# Substitutions in a minibinder against a Catenulispora acetyltransferase

The target was a GCN5-related N-acetyltransferase from Catenulispora. Its site comprised one face of a helix, the flanking loops and a lysine on a nearby strand.

Target sequence: MRTARPGDLYRIAELESQLFGHLGFSHSALLQLYGTSGEAWLVAEDLEGVWGYALTTRAMDDPRVGWILALGVHSERRGEHIGRALLDESIVELRSRDMDTIKLTVEPGNLAAYALYIQAGFQDTGQIKEGDIGDGMPRKILTLLLPTVLAASQPEEPADEQHEEQVPEDIAGISLDFQDRFPRA

Starting minibinder, 71 residues: QSPFDDMTESQLEQFKKLAAEFGVEVIEEEEDGEKLLILRLKNKDGSTYETKAKTLEEFLEILQEHIEENQ

The predicted pose of the binder on its target:
């Protein structure tokens, strides 16, 4: 896991296209977004290259609010917990930049993504974002509230934190491959 | 303890609410001290059936198949 670099943007665009086709972020869109928020972006990389990414931004209206714009993992690398690792590290990254609220959108039918976010502590308060992204489906807004700072009681993972029950498919709220999203077994 | 190891009651309630949006009722049960979920699903002809999920993964698989069959 490392911070994204400008040289990653072509590979990220390729993954977006593979996962979402025409609805994925283009390289030109990623380049513009990188200029505003790319310092907080993460990639999952091994010896063969980049296989996952997390794209984030800060809300213009409230500097303590961050958005996860996309979380994507190549379909052949699902079941390796890469999506959860990207999500967890993005939460840490945004918190280190003084964000105390993280938001994202998810399609209700994207059960693997929904489960990933709920298991990570996001809340579904019933807020929806109208289906404006070209597919006509309403999207749920999920919200994670982070403790700001507690000198004597920092957020700790309990000794019996969530076991490896998370969904084996890796997930992005915007950028999942629909054909490989549903486990067949 | 949560029915799927460390799932909180709040998390479980959110999964149950999501399932209800797709017409699936979720009931908590116990067998031999182990928690499981019963899903009550509707076929296209309006008939209902039940199935069991012993893990979150099984629950999501069953629910996903139902959604795909009823789209």
């Amino acid at each position: 896991m490392r911070t994204a670099r400008p040289g990653d943007l072509y590979r990220i665009a390729e993954l977006e296209s593979q996962l979402f086709g025409h609805l994925g972020f283009s390289h030109s869109a990623l380049l513009q977004l990188y200029g505003t928020s790319g310092e907080a972006w993460l990639v999952a990389e091994d010896l063969e290259g980049v296989w996952g990414y997390a794209l984030t931004t800060r809300a213009m209206d409230d500097p303590r609010v961050g958005w996860i714009l996309a979380l994507g993992v190549h379909s052949e690398r699902r079941g390796e917990h890469i999506g959860r690792a990207l999500l967890d590290e993005s939460i840490v990254e945004l918190r280190s930049r003084d964000m105390d609220t993280i938001k994202l959108t998810v399609e209700p039918g994207n059960l693997a993504a929904y489960a990933l976010y709920i298991q990570a502590g996001f809340q579904d308060t019933g807020q929806i974002k109208e289906g404006d992204i070209g597919d006509g489906m309403p999207r749920k807004i999920l919200t994670l509230l982070l403790p700001t700072v507690l000198a004597a009681s920092q957020p700790e993972e309990p000794a019996d934190e969530q076991h490896e029950e998370q969904v084996p498919e890796d997930i992005a709220g915007i950028s999942l491959d629909f054909q490989d999203r549903f486990p067949r077994a | 303890q949560s029915p799927f190891d460390d799932m909180t009651e709040s998390q479980l309630e959110q999964f149950k609410k999501l399932a209800a949006e797709f017409g699936v009722e979720v009931i908590e049960e116990e067998e031999d001290g182990e928690k499981l979920l019963i899903l009550r699903l509707k076929n296209k002809d309006g008939s209902t059936y039940e199935t069991k999920a012993k893990t979150l993964e099984e629950f999501l698989e069953i629910l996903q198949e139902h959604i795909e069959e009823n789209q």

The binder's first helix laid Q11, F15 and L18 along the target helix, from I118 back to L111, while Q14, E21 and F22 reached the surrounding loops and strand. Its second helix met target L111, A115 and Q119. Throughout, residues numbered above 100 belong to the target.

All structures and outcomes here were computed, with no experimental measurement behind them. Each mutant was built on the running best, initially the starting design, and compared with it.

## Q64V/E65W

The predicted affinity conferred by Q64V/E65W trailed that of the running best by a wide margin. In the binder's second helix, Q64 had rested against target L111, which the shorter valine only grazed. Position 65 made no lasting target contact in either form. Reduced coverage of L111 and valine's low helix propensity were plausible causes, although the tryptophan could not be excluded.

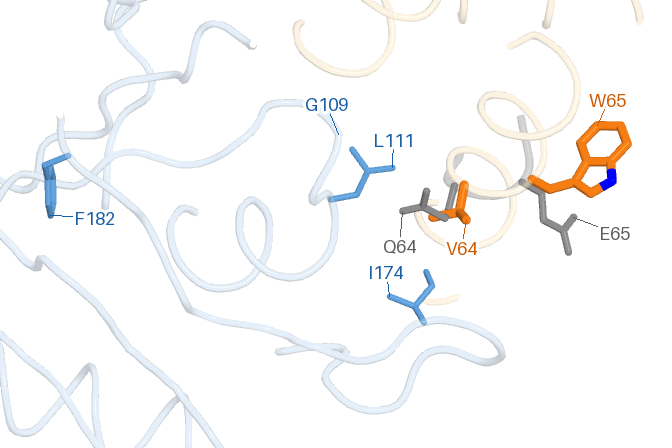
Q64V/E65W near target G109, L111, I174 and F182, with old side chains gray, new ones orange and target residues blue. Dashes in these pictures mark polar contacts in a single prediction; only those that persist from model to model count as bonds in the text.

## L18Y/E61D

Bearing L18Y/E61D, the binder was predicted to bind far less strongly. Binder L18 had lain against target P108, L111 and Y114. Tyrosine gave up P108, reached K140 and hydrogen-bonded to the G109 backbone. The binder moved, separating its F15 from target I118 and its Q64 from L111. Position 61, in the second helix, had no persistent target contact, but the two effects were not separable.

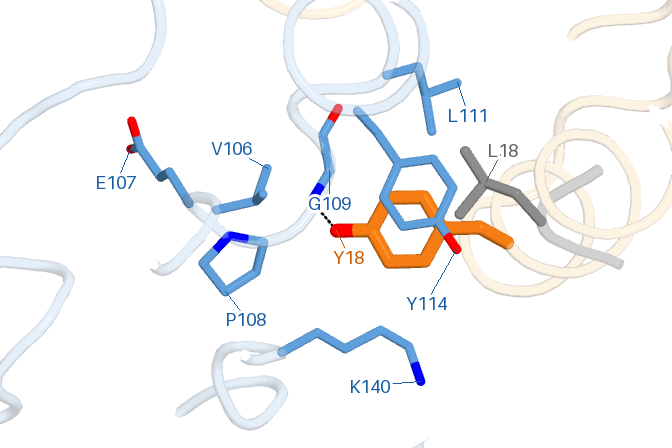
L18Y among target P108, G109, L111, Y114 and K140.

## F22H

Adding F22H was expected to make binding weaker. From the binder's first helix, F22 had covered the target loop at P108 and G109, whereas histidine only brushed P108. The smaller, more polar ring was probably a poorer partner for a proline and glycine surface.

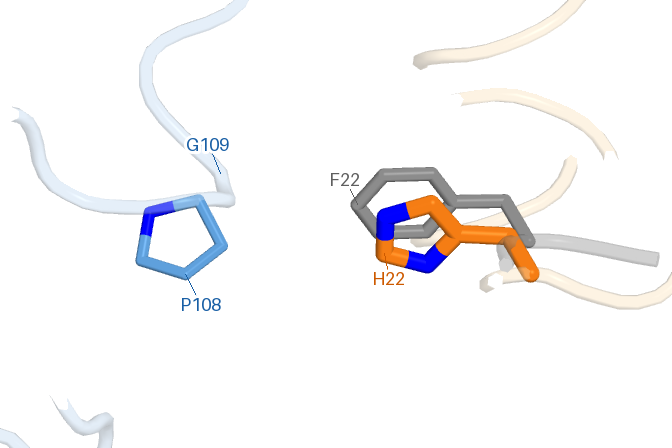
F22H beside target P108 and G109.

## L18D/Q64M

With L18D/Q64M, predicted binding deteriorated sharply relative to the running best. Both original binder residues had touched target L111, and L18 also P108 and Y114. The mutant could not be placed reliably, so its contacts were unknown. Burying a carboxylate in this nonpolar patch would likely be costly, though the methionine may have contributed.

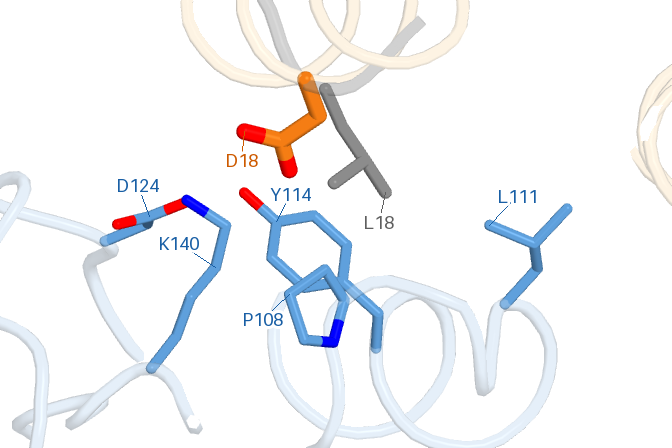
L18D laid onto the earlier design's pose, near target P108, L111, Y114, D124 and K140.

## F15W/E21Q

Following F15W/E21Q, the modelled complex was less stable. Binder F15 had spanned target Y114, A115 and I118; tryptophan lost I118. At binder position 21, a salt bridge to target K140 became a hydrogen bond, and the like-charge approach to D124 disappeared. Binder Q14 also lost its bond to Q123, and L18 its contact with L111. Either the bulkier ring or the missing charge could have been responsible.

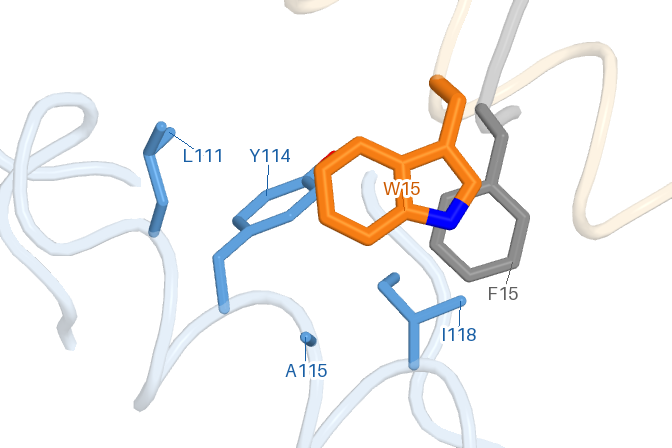
F15W against target L111, Y114, A115 and I118.

## L18Y

The computed affinity conferred by L18Y alone roughly equalled that of the running best. Tyrosine preserved leucine's contacts with target P108, L111 and Y114, reached K140 and hydrogen-bonded to the backbone of P108 and L111. Meanwhile, binder L60 gained contact with L111 and I67 lost it. The new bonds may only have repaid the cost of removing water from the hydroxyl. The substitution was not retained.

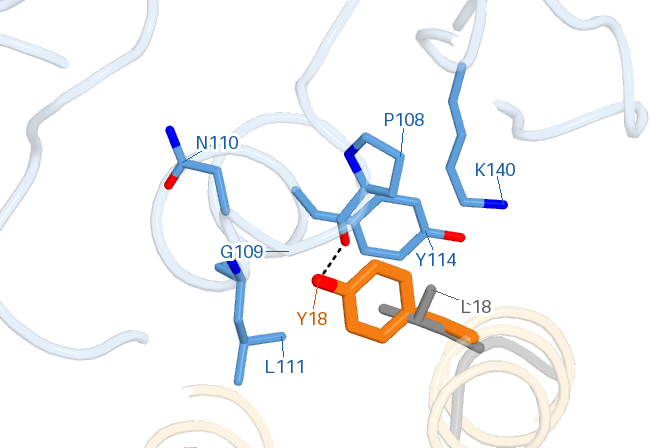
L18Y with target P108, L111, Y114 and K140.

## F4V/E68M

Bearing F4V/E68M, the binder was predicted to bind with essentially unchanged strength. Neither binder position 4, in a loop, nor 68, in the second helix, engaged the target consistently before or after. This suggested tolerance at both, although the binder's placement changed. The starting design remained the running best.

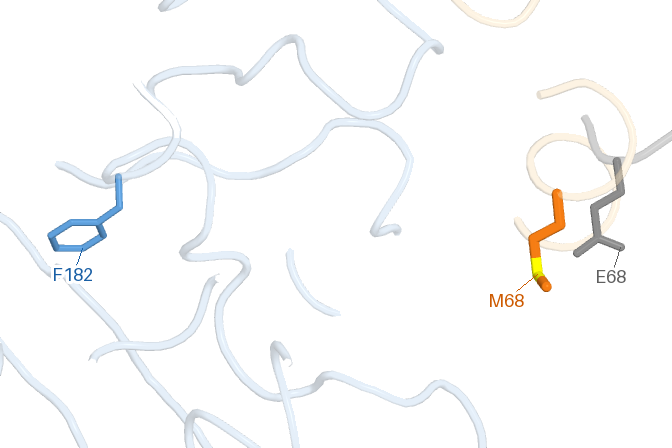
E68M near target F182.

## F22I

Adding F22I was expected to weaken binding. Isoleucine kept neither of the phenylalanine's contacts with target P108 and G109. As the binder resettled, its Q14 met target I118 and its Q64 left L111. Hydrophobicity alone thus seemed insufficient at position 22, where the shape and reach of the phenyl ring may have mattered.

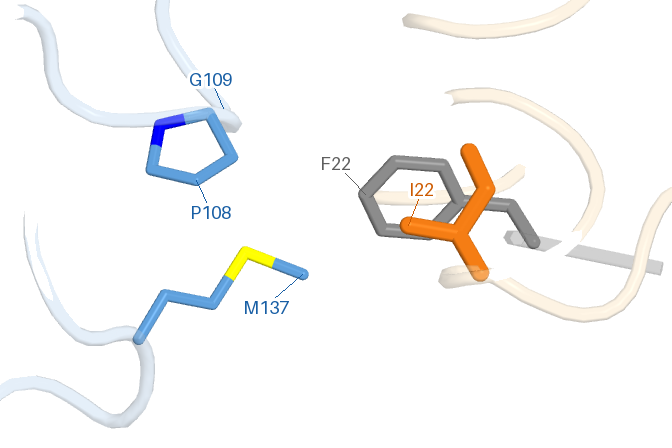
F22I near target P108, G109 and M137.

## Q14R/L60F

For Q14R/L60F, predicted binding deteriorated greatly against the running best. Binder Q14 had hydrogen-bonded to target Q123 and the D124 backbone, while L60 had sat against A115. No dependable arrangement emerged for the mutant. Both replacements were larger and might have crowded the interface, but neither was tested alone.

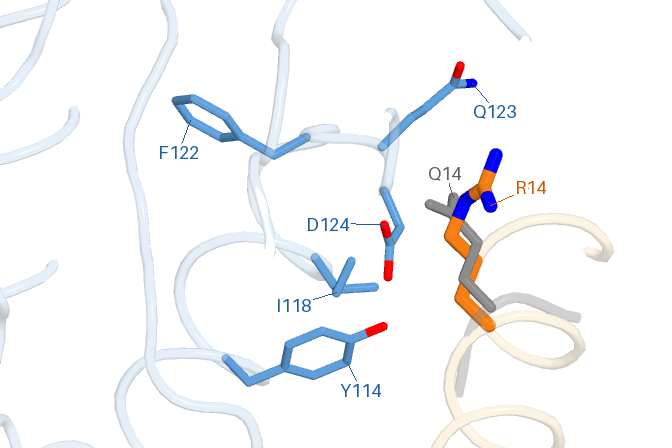
Q14R with target Y114, I118, F122, Q123 and D124.

## F15I/F22L

Following F15I/F22L, the modelled complex was far less stable. Binder I15 retained target Y114 but lost A115 and I118, and L22 left P108 and G109 for a glancing contact with L111. New contacts elsewhere, including a bond from binder Q11 to the Q119 backbone, did not compensate. Removing both rings probably spoiled the fit of the first helix, with each one's share unknown.

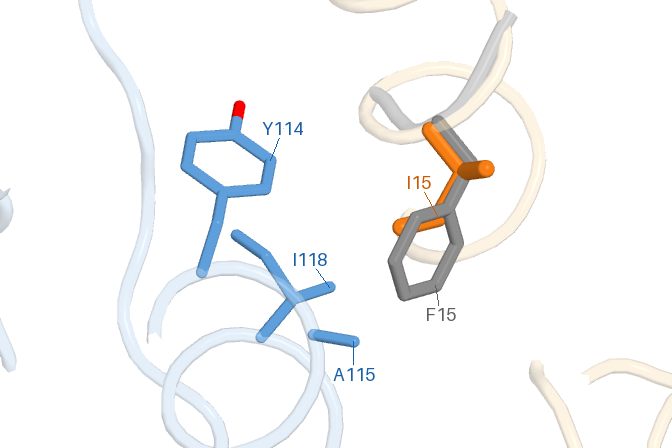
F15I against target Y114, A115 and I118.

## F22G

The predicted affinity conferred by F22G trailed that of the running best. Without a side chain, binder position 22 lost target P108 and G109, and binder Q64 again slipped off L111. Glycine can also destabilize a helix, but the similar outcomes with histidine and isoleucine pointed to the missing phenyl ring as the common cause.

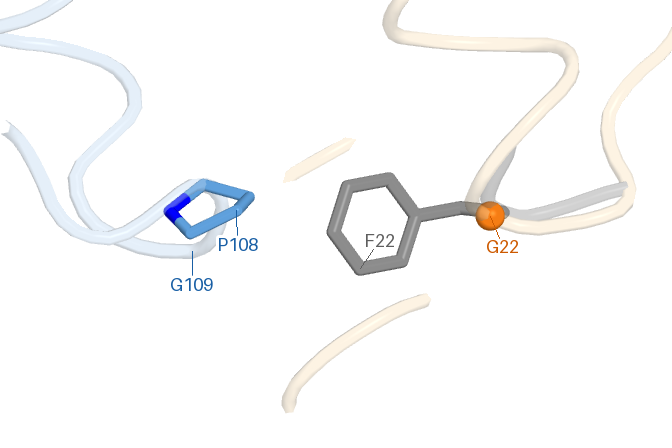
F22G beside target P108 and G109.

## L36I

Bearing L36I, the binder was predicted to bind more strongly, and this mutant became the running best. Position 36, on the binder's second strand, had no sustained target contact as either residue. The binder shifted, and its Q14 came to rest against target I118. Altered packing within the binder may have adjusted the helices, but the contacts offered no direct explanation.

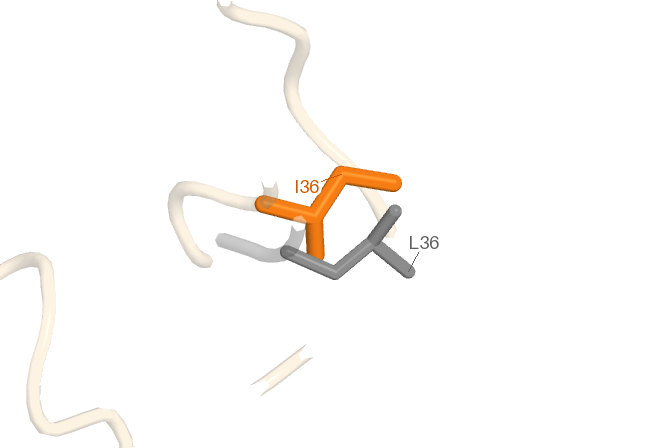
L36I, with no target residue close enough to be drawn.

## L18Y/E30V

Adding L18Y/E30V to the L36I binder was expected to make binding weaker. In this background, binder L18 touched only target P108 and Y114. Tyrosine added L111, K140 and a bond to the P108 backbone, while binder S10 lost a hydrogen bond to Q123. Position 30, on the first strand, stayed out of the interface. The contacts did not clearly account for the decline.

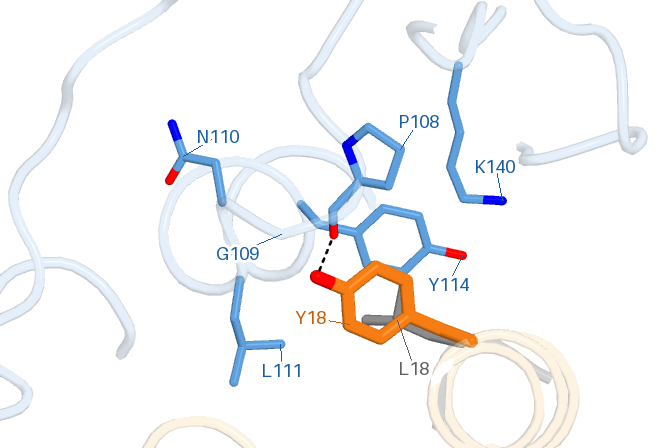
L18Y near target P108, L111, Y114 and K140, with the old binder laid onto the new pose.

## Q14W/L56Y

With Q14W/L56Y, computed binding deteriorated severely relative to the running best. Binder Q14 had fitted against target I118 and Q123, bonding to Q123 and the D124 backbone, and L56 had leaned on Q119. The mutant's position was too uncertain to assign contacts. As with Q14R/L60F, a bulky residue may have disrupted glutamine's hydrogen bonds, but a second substitution again clouded the inference.

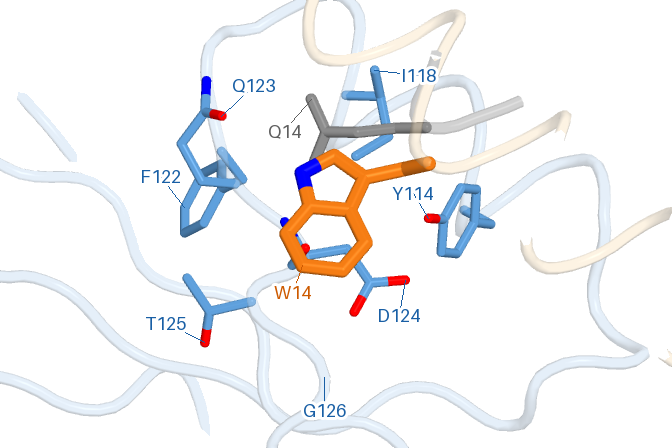
Q14W laid onto the earlier design's pose, near target I118, F122, Q123 and D124.

## L18Y/K54Y

Following L18Y/K54Y, the modelled complex was less stable. Binder Y18 added contacts with target L111 and K140 and bonded to the backbone of P108 and L111. Binder L60 gained L111 as I67 lost it. Loop position 54 held no regular target contact in either form, so any harm from K54Y was presumably indirect, and the cause remained unresolved.

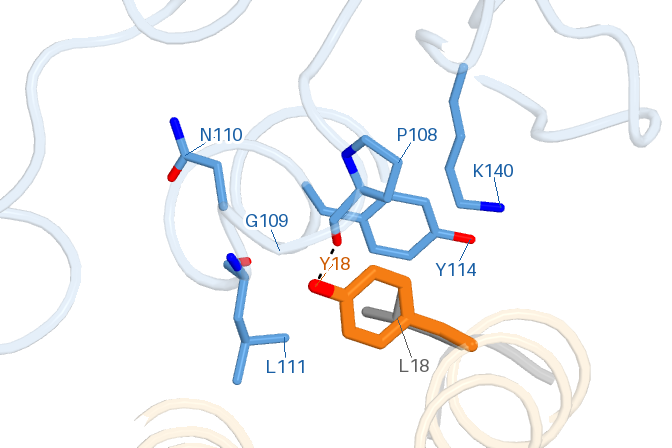
L18Y among target P108, L111, Y114 and K140, with the old binder laid onto the new pose.

## L18Y/F22H

The predicted affinity conferred by L18Y/F22H fell far below that of the running best. Binder Y18 left target P108, lying against L111, Y114 and K140 and bonding to the E107 backbone. Binder H22 touched P108 and G109 and bonded to the G109 backbone. The loss agreed in direction with F22H alone, and showed that additional hydrogen bonds did not guarantee a better design.

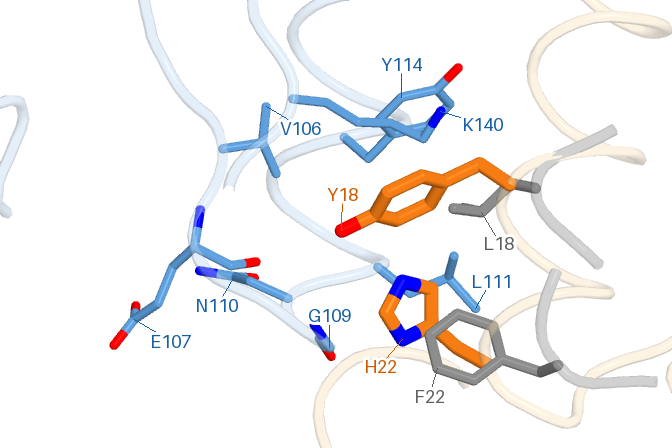
L18Y/F22H with target E107, G109, L111, Y114 and K140.

## S2T/L18Y

Bearing S2T/L18Y, the binder was predicted to bind more strongly, and both substitutions joined L36I in the running best. In the binder's N-terminal loop, T2 lightly brushed target Q119, where serine had made no lasting contact. Y18 added target L111, K140 and a bond to the P108 backbone. Binder L60 replaced Q64 against L111, while F22 lost P108 and S10 its bond to Q123.

Unlike the earlier Y18 mutants, this one kept its parent's placement, which may have let the tyrosine's contacts pay off. Neither substitution was tested alone in this background, so the gain belonged to the pair.

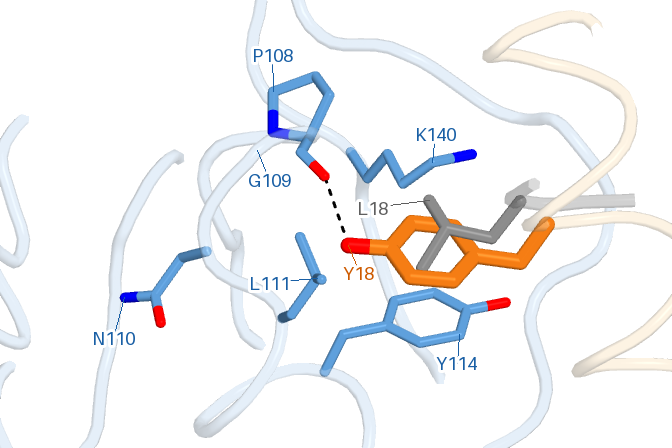
L18Y beside target P108, L111, Y114 and K140.

## T48L

Adding T48L was expected to make little difference to binding. Neither residue engaged the target from the binder's third strand. Binder S10 regained its bond to target Q123, and Q64 displaced L60 at L111, an apparently even exchange. The substitution was not carried forward.

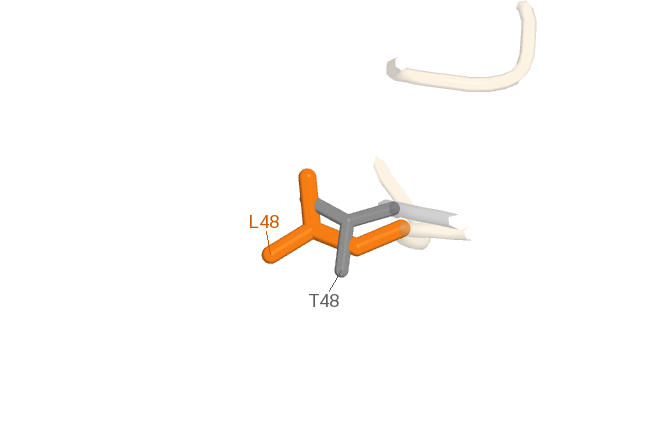
T48L, with the old binder laid onto the new pose and no target residue close enough to be drawn.

## S2T/L18Y/L36I and the preferences of the site

The best design overall carried S2T/L18Y/L36I. Its predicted binding was far better than that of the starting design, and its interface was modelled with confidence.

Final sequence: QTPFDDMTESQLEQFKKYAAEFGVEVIEEEEDGEKILILRLKNKDGSTYETKAKTLEEFLEILQEHIEENQ

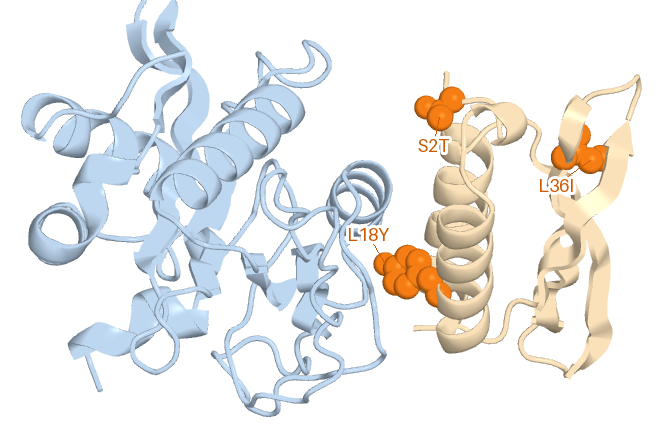
The whole final complex, with the target pale blue, the binder pale orange and the S2T/L18Y/L36I side chains as orange spheres.

The predictions favored an aromatic center on the binder's first helix, with F15 across target Y114, A115 and I118, and Y18 among P108, L111, Y114 and K140. Tyrosine outperformed leucine only alongside T2 and I36, the latter being beneficial alone despite lying outside the interface. Polar side chains lined the edge: binder Q11 bonded to the backbone of target I118 and Q119, Q14 to Q123 and the D124 backbone, and E21 paired with K140. On the second helix, aliphatic L56, L60, L63 and I67 together covered target Q119, A115 and L111. Phenylalanine remained preferred at binder position 22, although its lack of a lasting contact in the final complex left the reason uncertain.

The predictions most directly disfavored histidine, isoleucine or glycine at binder position 22. On the weaker evidence of paired substitutions, they also argued against aspartate at 18, isoleucine or tryptophan at 15, loss of the charge at 21, valine at 64, and bulkier side chains at 14, 56 and 60.